Sequence changes in a minibinder against a universal stress protein

The target was a universal stress protein from Desulfarculaceae, possibly a single domain of it, and the binder was a 74-residue minibinder.

Target sequence: MAQIKNILYPVDFTEHHAKVLPMVKEMVQKLGASLHTLHVVEDLGHYANFFVPHPSLDKMESDLKSGAQRKMEEFVAKHFADFPGVTAEVVNGDPASEVIKYAQEKNIDLIITATHGRKGLEHAIFGSVAENVVRNSPVPVLTINPYKLK

Starting binder sequence: MSEEEIEEAVERLVRELRKIKGIEVEVLPDGSIEIEAHLKKDLIKIAESAKYKHERGRKVTLIFNPSEEDEEEQ

The target site comprised a helical face (M23, E26, M27, K30, L31), the N-terminal residues, D109, and a stretch from V134 to K150 containing the V141–I144 strand. The binder's second helix lay across this site, while its third strand paired with the target strand. All structures and binding outcomes described here were computed, and none was measured.

In the first step, the A47S mutant was predicted to bind less avidly than the starting design. Binder A47, in the second helix, had lightly touched target I4 and M27. The variant had no reliable pose, but a hydroxyl may be poorly suited to such nonpolar neighbors.

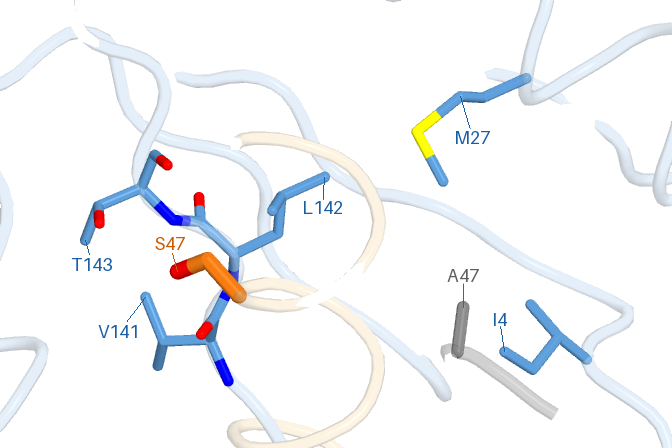
A47S overlaid on the earlier pose near target I4, M27 and L142, with the old side chain gray, the new one orange and target residues blue. Throughout, dashed lines are the polar contacts of just the one model drawn; a bond that most other predictions lack is treated as absent in the text.

In the E48W variant, predicted recognition of the target was poorer. Binder E48, on the same helix, had rested against target L31. Tryptophan might seem a natural partner for leucine, but the model could not place this variant with confidence.

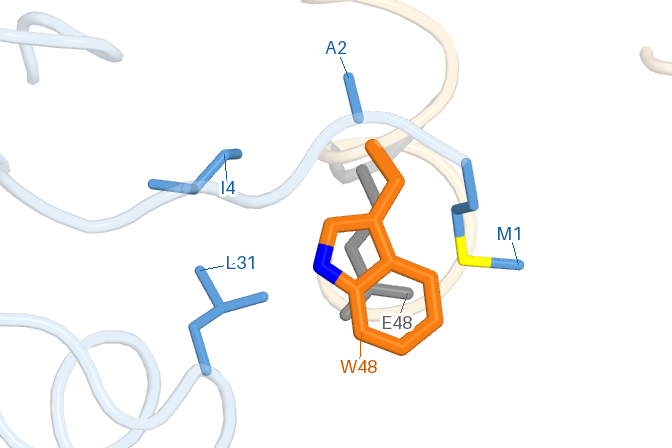
E48W with target M1, A2, I4 and L31.

For E48M/L62W, the computed call was worse. Binder L62, in the third strand, had packed against target L142 and formed backbone hydrogen bonds with V141 and T143. A bulky indole could disturb that pairing, although the pose was uncertain and the effect of E48M could not be separated.

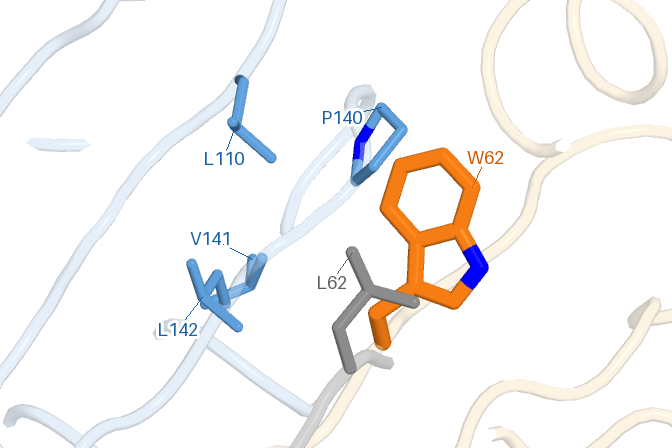
L62W with target L110, P140, V141 and L142.

The K40P/E71D mutant was expected to bind more weakly than the starting design. Binder K40 had formed a salt bridge with target E26, and loop residue E71 had touched target K150. Proline removes the charge and can strain a helix, while aspartate shortens the reach. With no dependable pose, either could have been responsible.

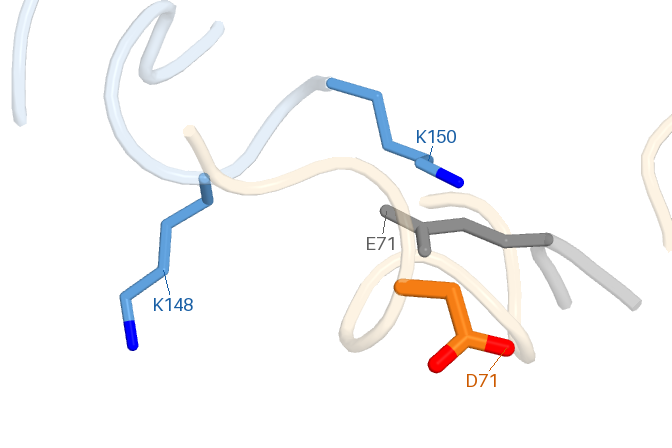
E71D overlaid on the earlier pose beside target K148 and K150.

With L62F, modelled recognition declined. No trustworthy pose emerged, but this change tested the strand position alone. Together with the earlier tryptophan variant, it suggested that the space beside target L142 suits leucine better than an aromatic ring.

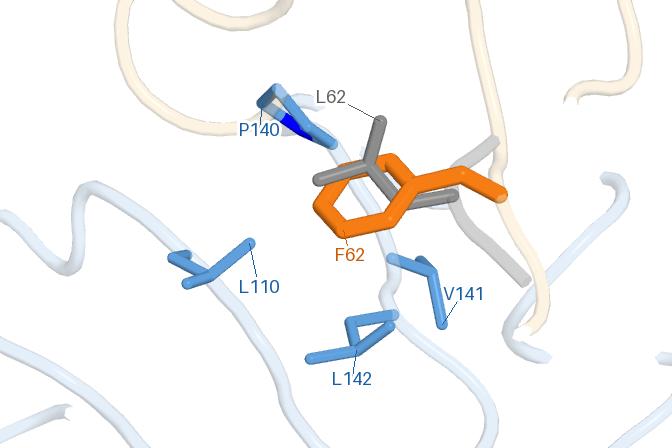
L62F with target L110, P140, V141 and L142.

L43R/K51N drew a prediction of worse binding, and its placement was unresolved. Binder L43 had sat against target M23, M27 and L142, a greasy patch where a charge would probably be costly. Binder K51 had contacted target A2 and I4 and formed a salt bridge with D109, which neutral asparagine cannot do.

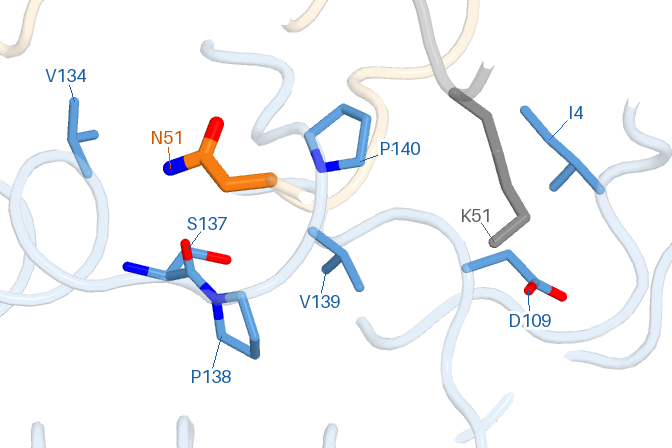
K51N overlaid on the earlier pose near target I4, D109 and P140.

The K45V/H54N mutant was predicted to bind less tightly than the starting design. Binder K45 had made no steady target contact, whereas H54 had lain along target P138–P140 and hydrogen-bonded to the P138 backbone. Lacking a credible pose, the result could not be assigned to either helix change.

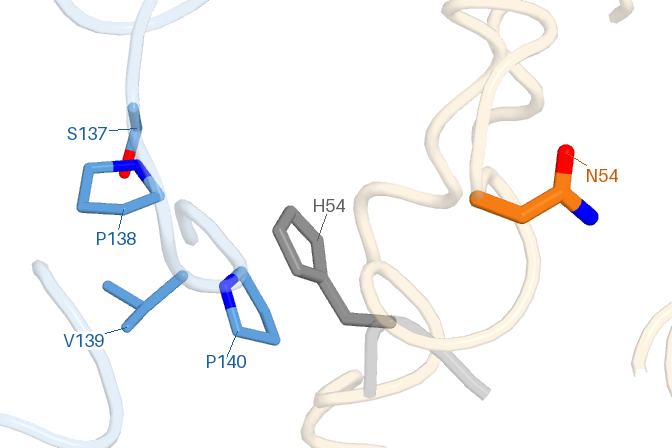
H54N overlaid on the earlier pose beside target S137–P140.

In the A50L variant, predicted recognition was better, and it became the best design so far. Like alanine, the leucine in the binder's second helix packed against target P140, and binder V60 now joined it. Fuller nonpolar coverage of the proline ring probably outweighed the loss of the binder's K51 contact with target I4 and its H54 hydrogen bond to P138.

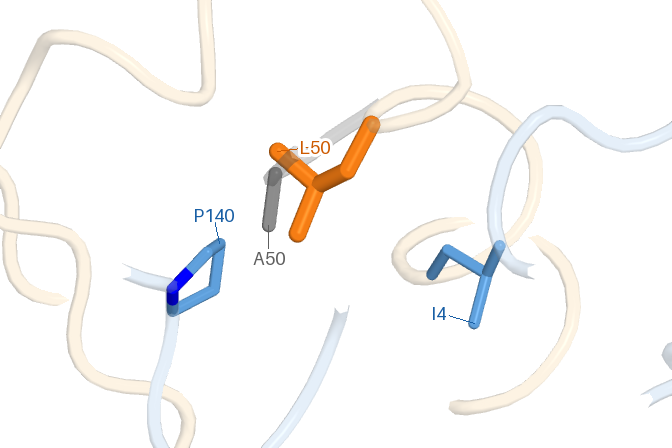
A50L with target I4 and P140.

For K40S, made on the A50L design, the computed call was no real difference, and the change was not kept. Serine retained contact with target M23 but lost the salt bridge to E26, while binder I44 exchanged its contact with M27 for one with E26. The salt bridge therefore appeared dispensable.

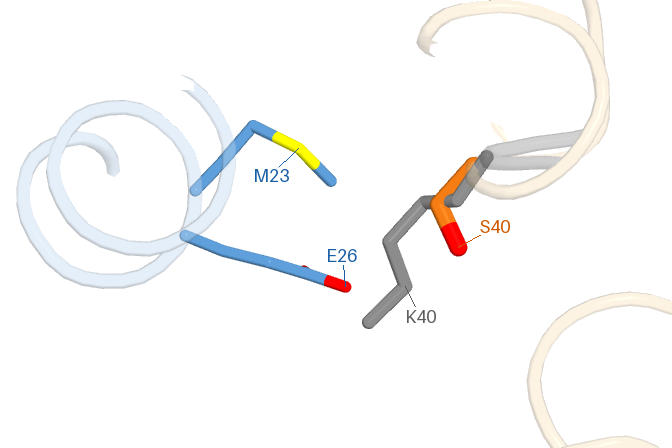
K40S with target M23 and E26.

The F64I mutant was expected to bind far less avidly than the best design so far. Binder F64, in the third strand, had packed against target M23 and I144 while pairing with the T143 backbone. The variant could not be positioned reliably; the smaller, branched isoleucine may have failed to bridge the target's helix and strand.

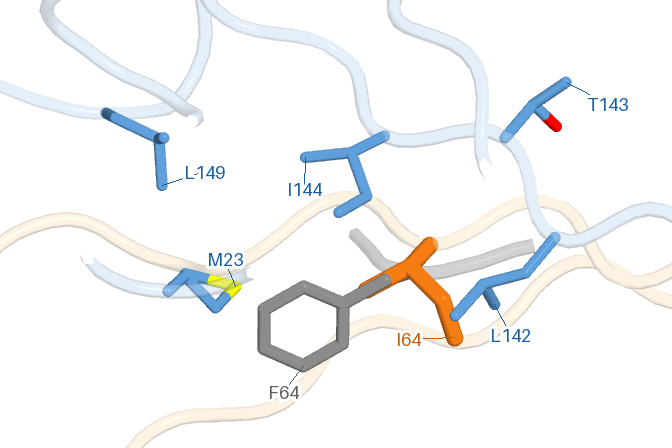
F64I with target M23, L142, T143, I144 and L149.

With P66Y, modelled recognition was much poorer, and no convincing pose was found. Binder P66, in the loop after the third strand, had rested on target K148 and L149. Tyrosine adds bulk and releases proline's backbone constraint, either of which could unsettle this end of the interface.

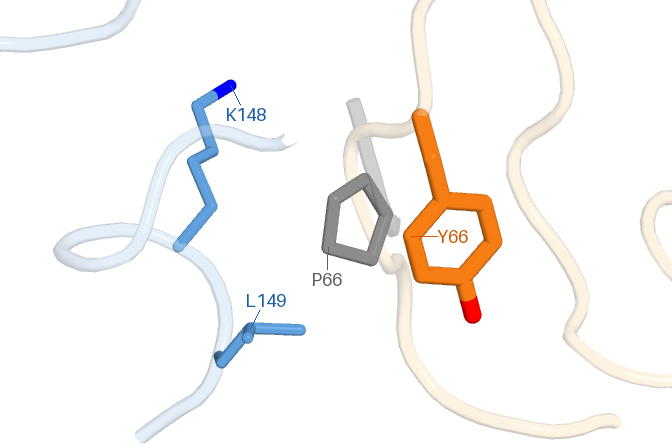
P66Y overlaid on the earlier pose beside target K148 and L149.

For N65G, the prediction was far worse. Binder N65, at the end of the third strand, had only grazed target N145 and K148, so its contacts did not explain so large a drop. The pose was uncertain, and glycine may have loosened the strand.

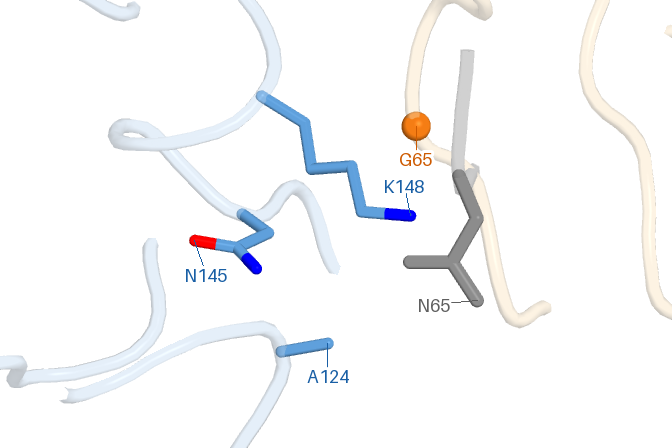
N65G overlaid on the earlier pose near target A124, N145 and K148.

The N65T mutant was predicted to bind less well than the best design so far. Threonine still brushed target K148 but no longer touched N145. As the loss was milder than with glycine, a side chain here may help hold the backbone, with asparagine the best fit of the three.

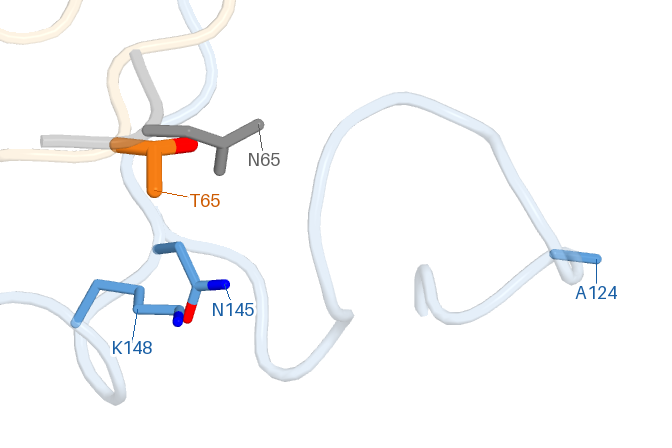
N65T with target A124, N145 and K148.

In the K53L/H54N variant, predicted recognition was far better, and it replaced A50L alone as the best design so far. Binder H54 had by then no steady target contact, whereas N54 hydrogen-bonded to the target P138 backbone and packed on P140. Position 53 made no steady contact before or after. Elsewhere, binder E48 gained contacts with target A2 and Q3, and K51 hydrogen-bonded to the Q3 backbone. The compact amide may fit well alongside L50, and leucine may stabilize the helix. Neither change was isolated, however, and H54N had fared worse when combined with K45V in the starting design.

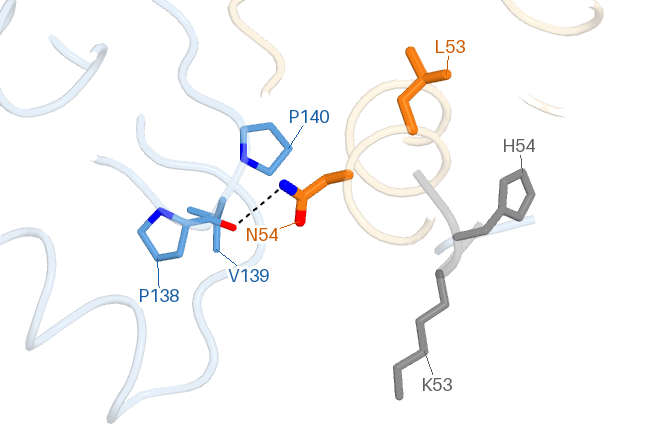
K53L/H54N near target P138, V139 and P140, with the old binder overlaid on the new pose.

For A47V/K51G, the computed call was worse than for the A50L/K53L/H54N design. Valine kept alanine's contact with target L31. Glycine only skimmed target A2 and P140, giving up lysine's D109 salt bridge, Q3 hydrogen bond and I4 contact, and binder E48 lost A2 and Q3. New contacts with target A2, R118 and R135 apparently did not compensate. Removal of the lysine was the likelier cause, though it was not tested alone.

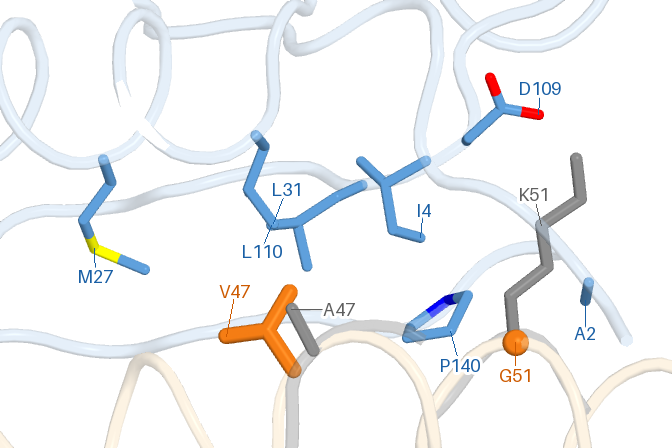
A47V/K51G with target A2, I4, L31, D109 and P140.

The K51Q/V60T mutant was expected to bind far more weakly than the best design so far. Glutamine touched only target A2, again forfeiting the D109 salt bridge. Threonine, in the third strand, kept the backbone pairing with target V141 but lost valine's packing on P140. Binder L43 also lost target L142, and E48 lost A2 and Q3. Both the missing charge and the more polar strand residue may have contributed.

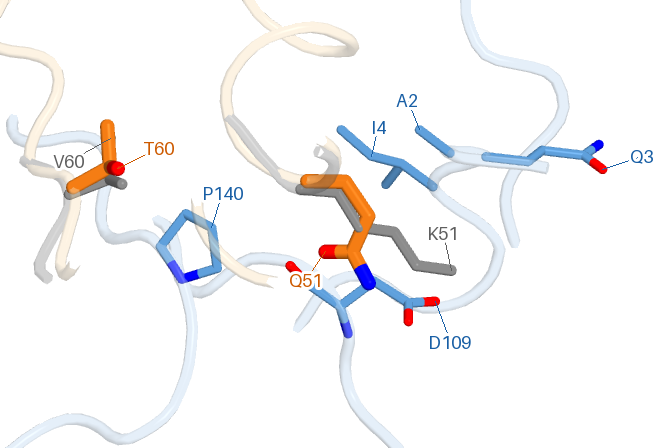
K51Q/V60T with target A2, Q3, I4, D109 and P140.

With I44V, modelled recognition was essentially intact, and the change was not adopted. In the binder's second helix, valine preserved isoleucine's contacts with target M27 and K30 and added L31, while binder L43 lost L142. Either branched nonpolar residue seemed adequate.

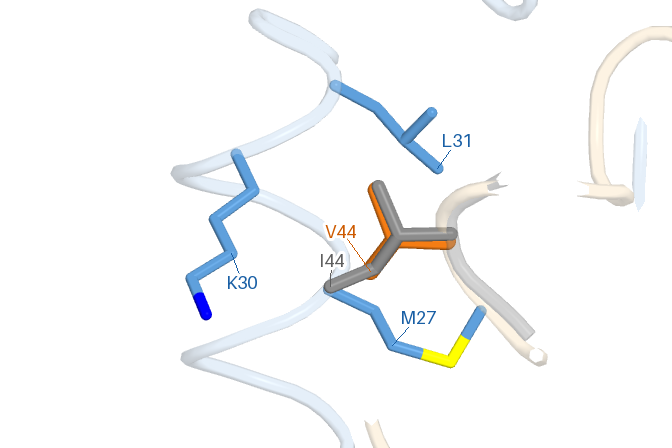
I44V with target M27, K30 and L31.

The best design overall was A50L/K53L/H54N. It was predicted to bind far better than the starting design, and its interface was modelled with confidence.

Final binder sequence: MSEEEIEEAVERLVRELRKIKGIEVEVLPDGSIEIEAHLKKDLIKIAESLKYLNERGRKVTLIFNPSEEDEEEQ

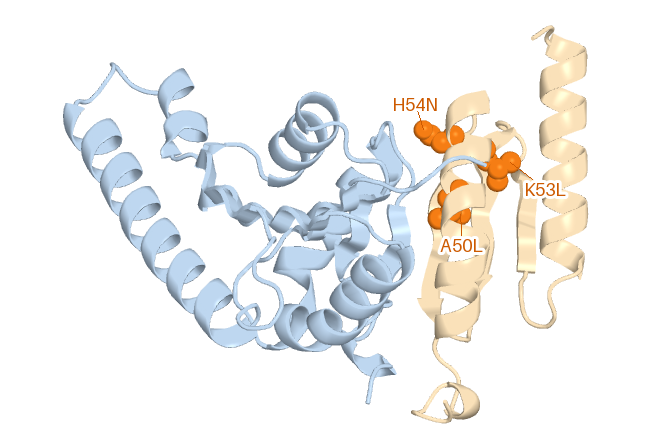
The final complex, with the target pale blue, the binder pale orange and side chains that differ from the start as orange spheres.

The predictions favored a binder that paired its strand with target V141 and T143 and covered the adjacent nonpolar surface. On that strand, they favored leucine at binder position 62 against target L142, phenylalanine at 64 against M23 and I144, and then N65 and P66 near K148. On the helix, the best design placed L43 on target M23, M27 and L142 and a small nonpolar A47 by L31, while position 44 accepted isoleucine or valine.

Around target P140, the predictions favored binder L50 and V60, with N54 bonding to the P138 backbone, a choice supported only in combination with L53. Binder K51 supplied a positive charge for target D109, and every variant lacking it was predicted to be poorer, although each carried a second change. The salt bridge from binder K40 to target E26 appeared optional. The predictions disfavored serine at binder position 47, tryptophan at 48, aromatic rings at 62, isoleucine at 64, glycine or threonine at 65, and tyrosine at 66.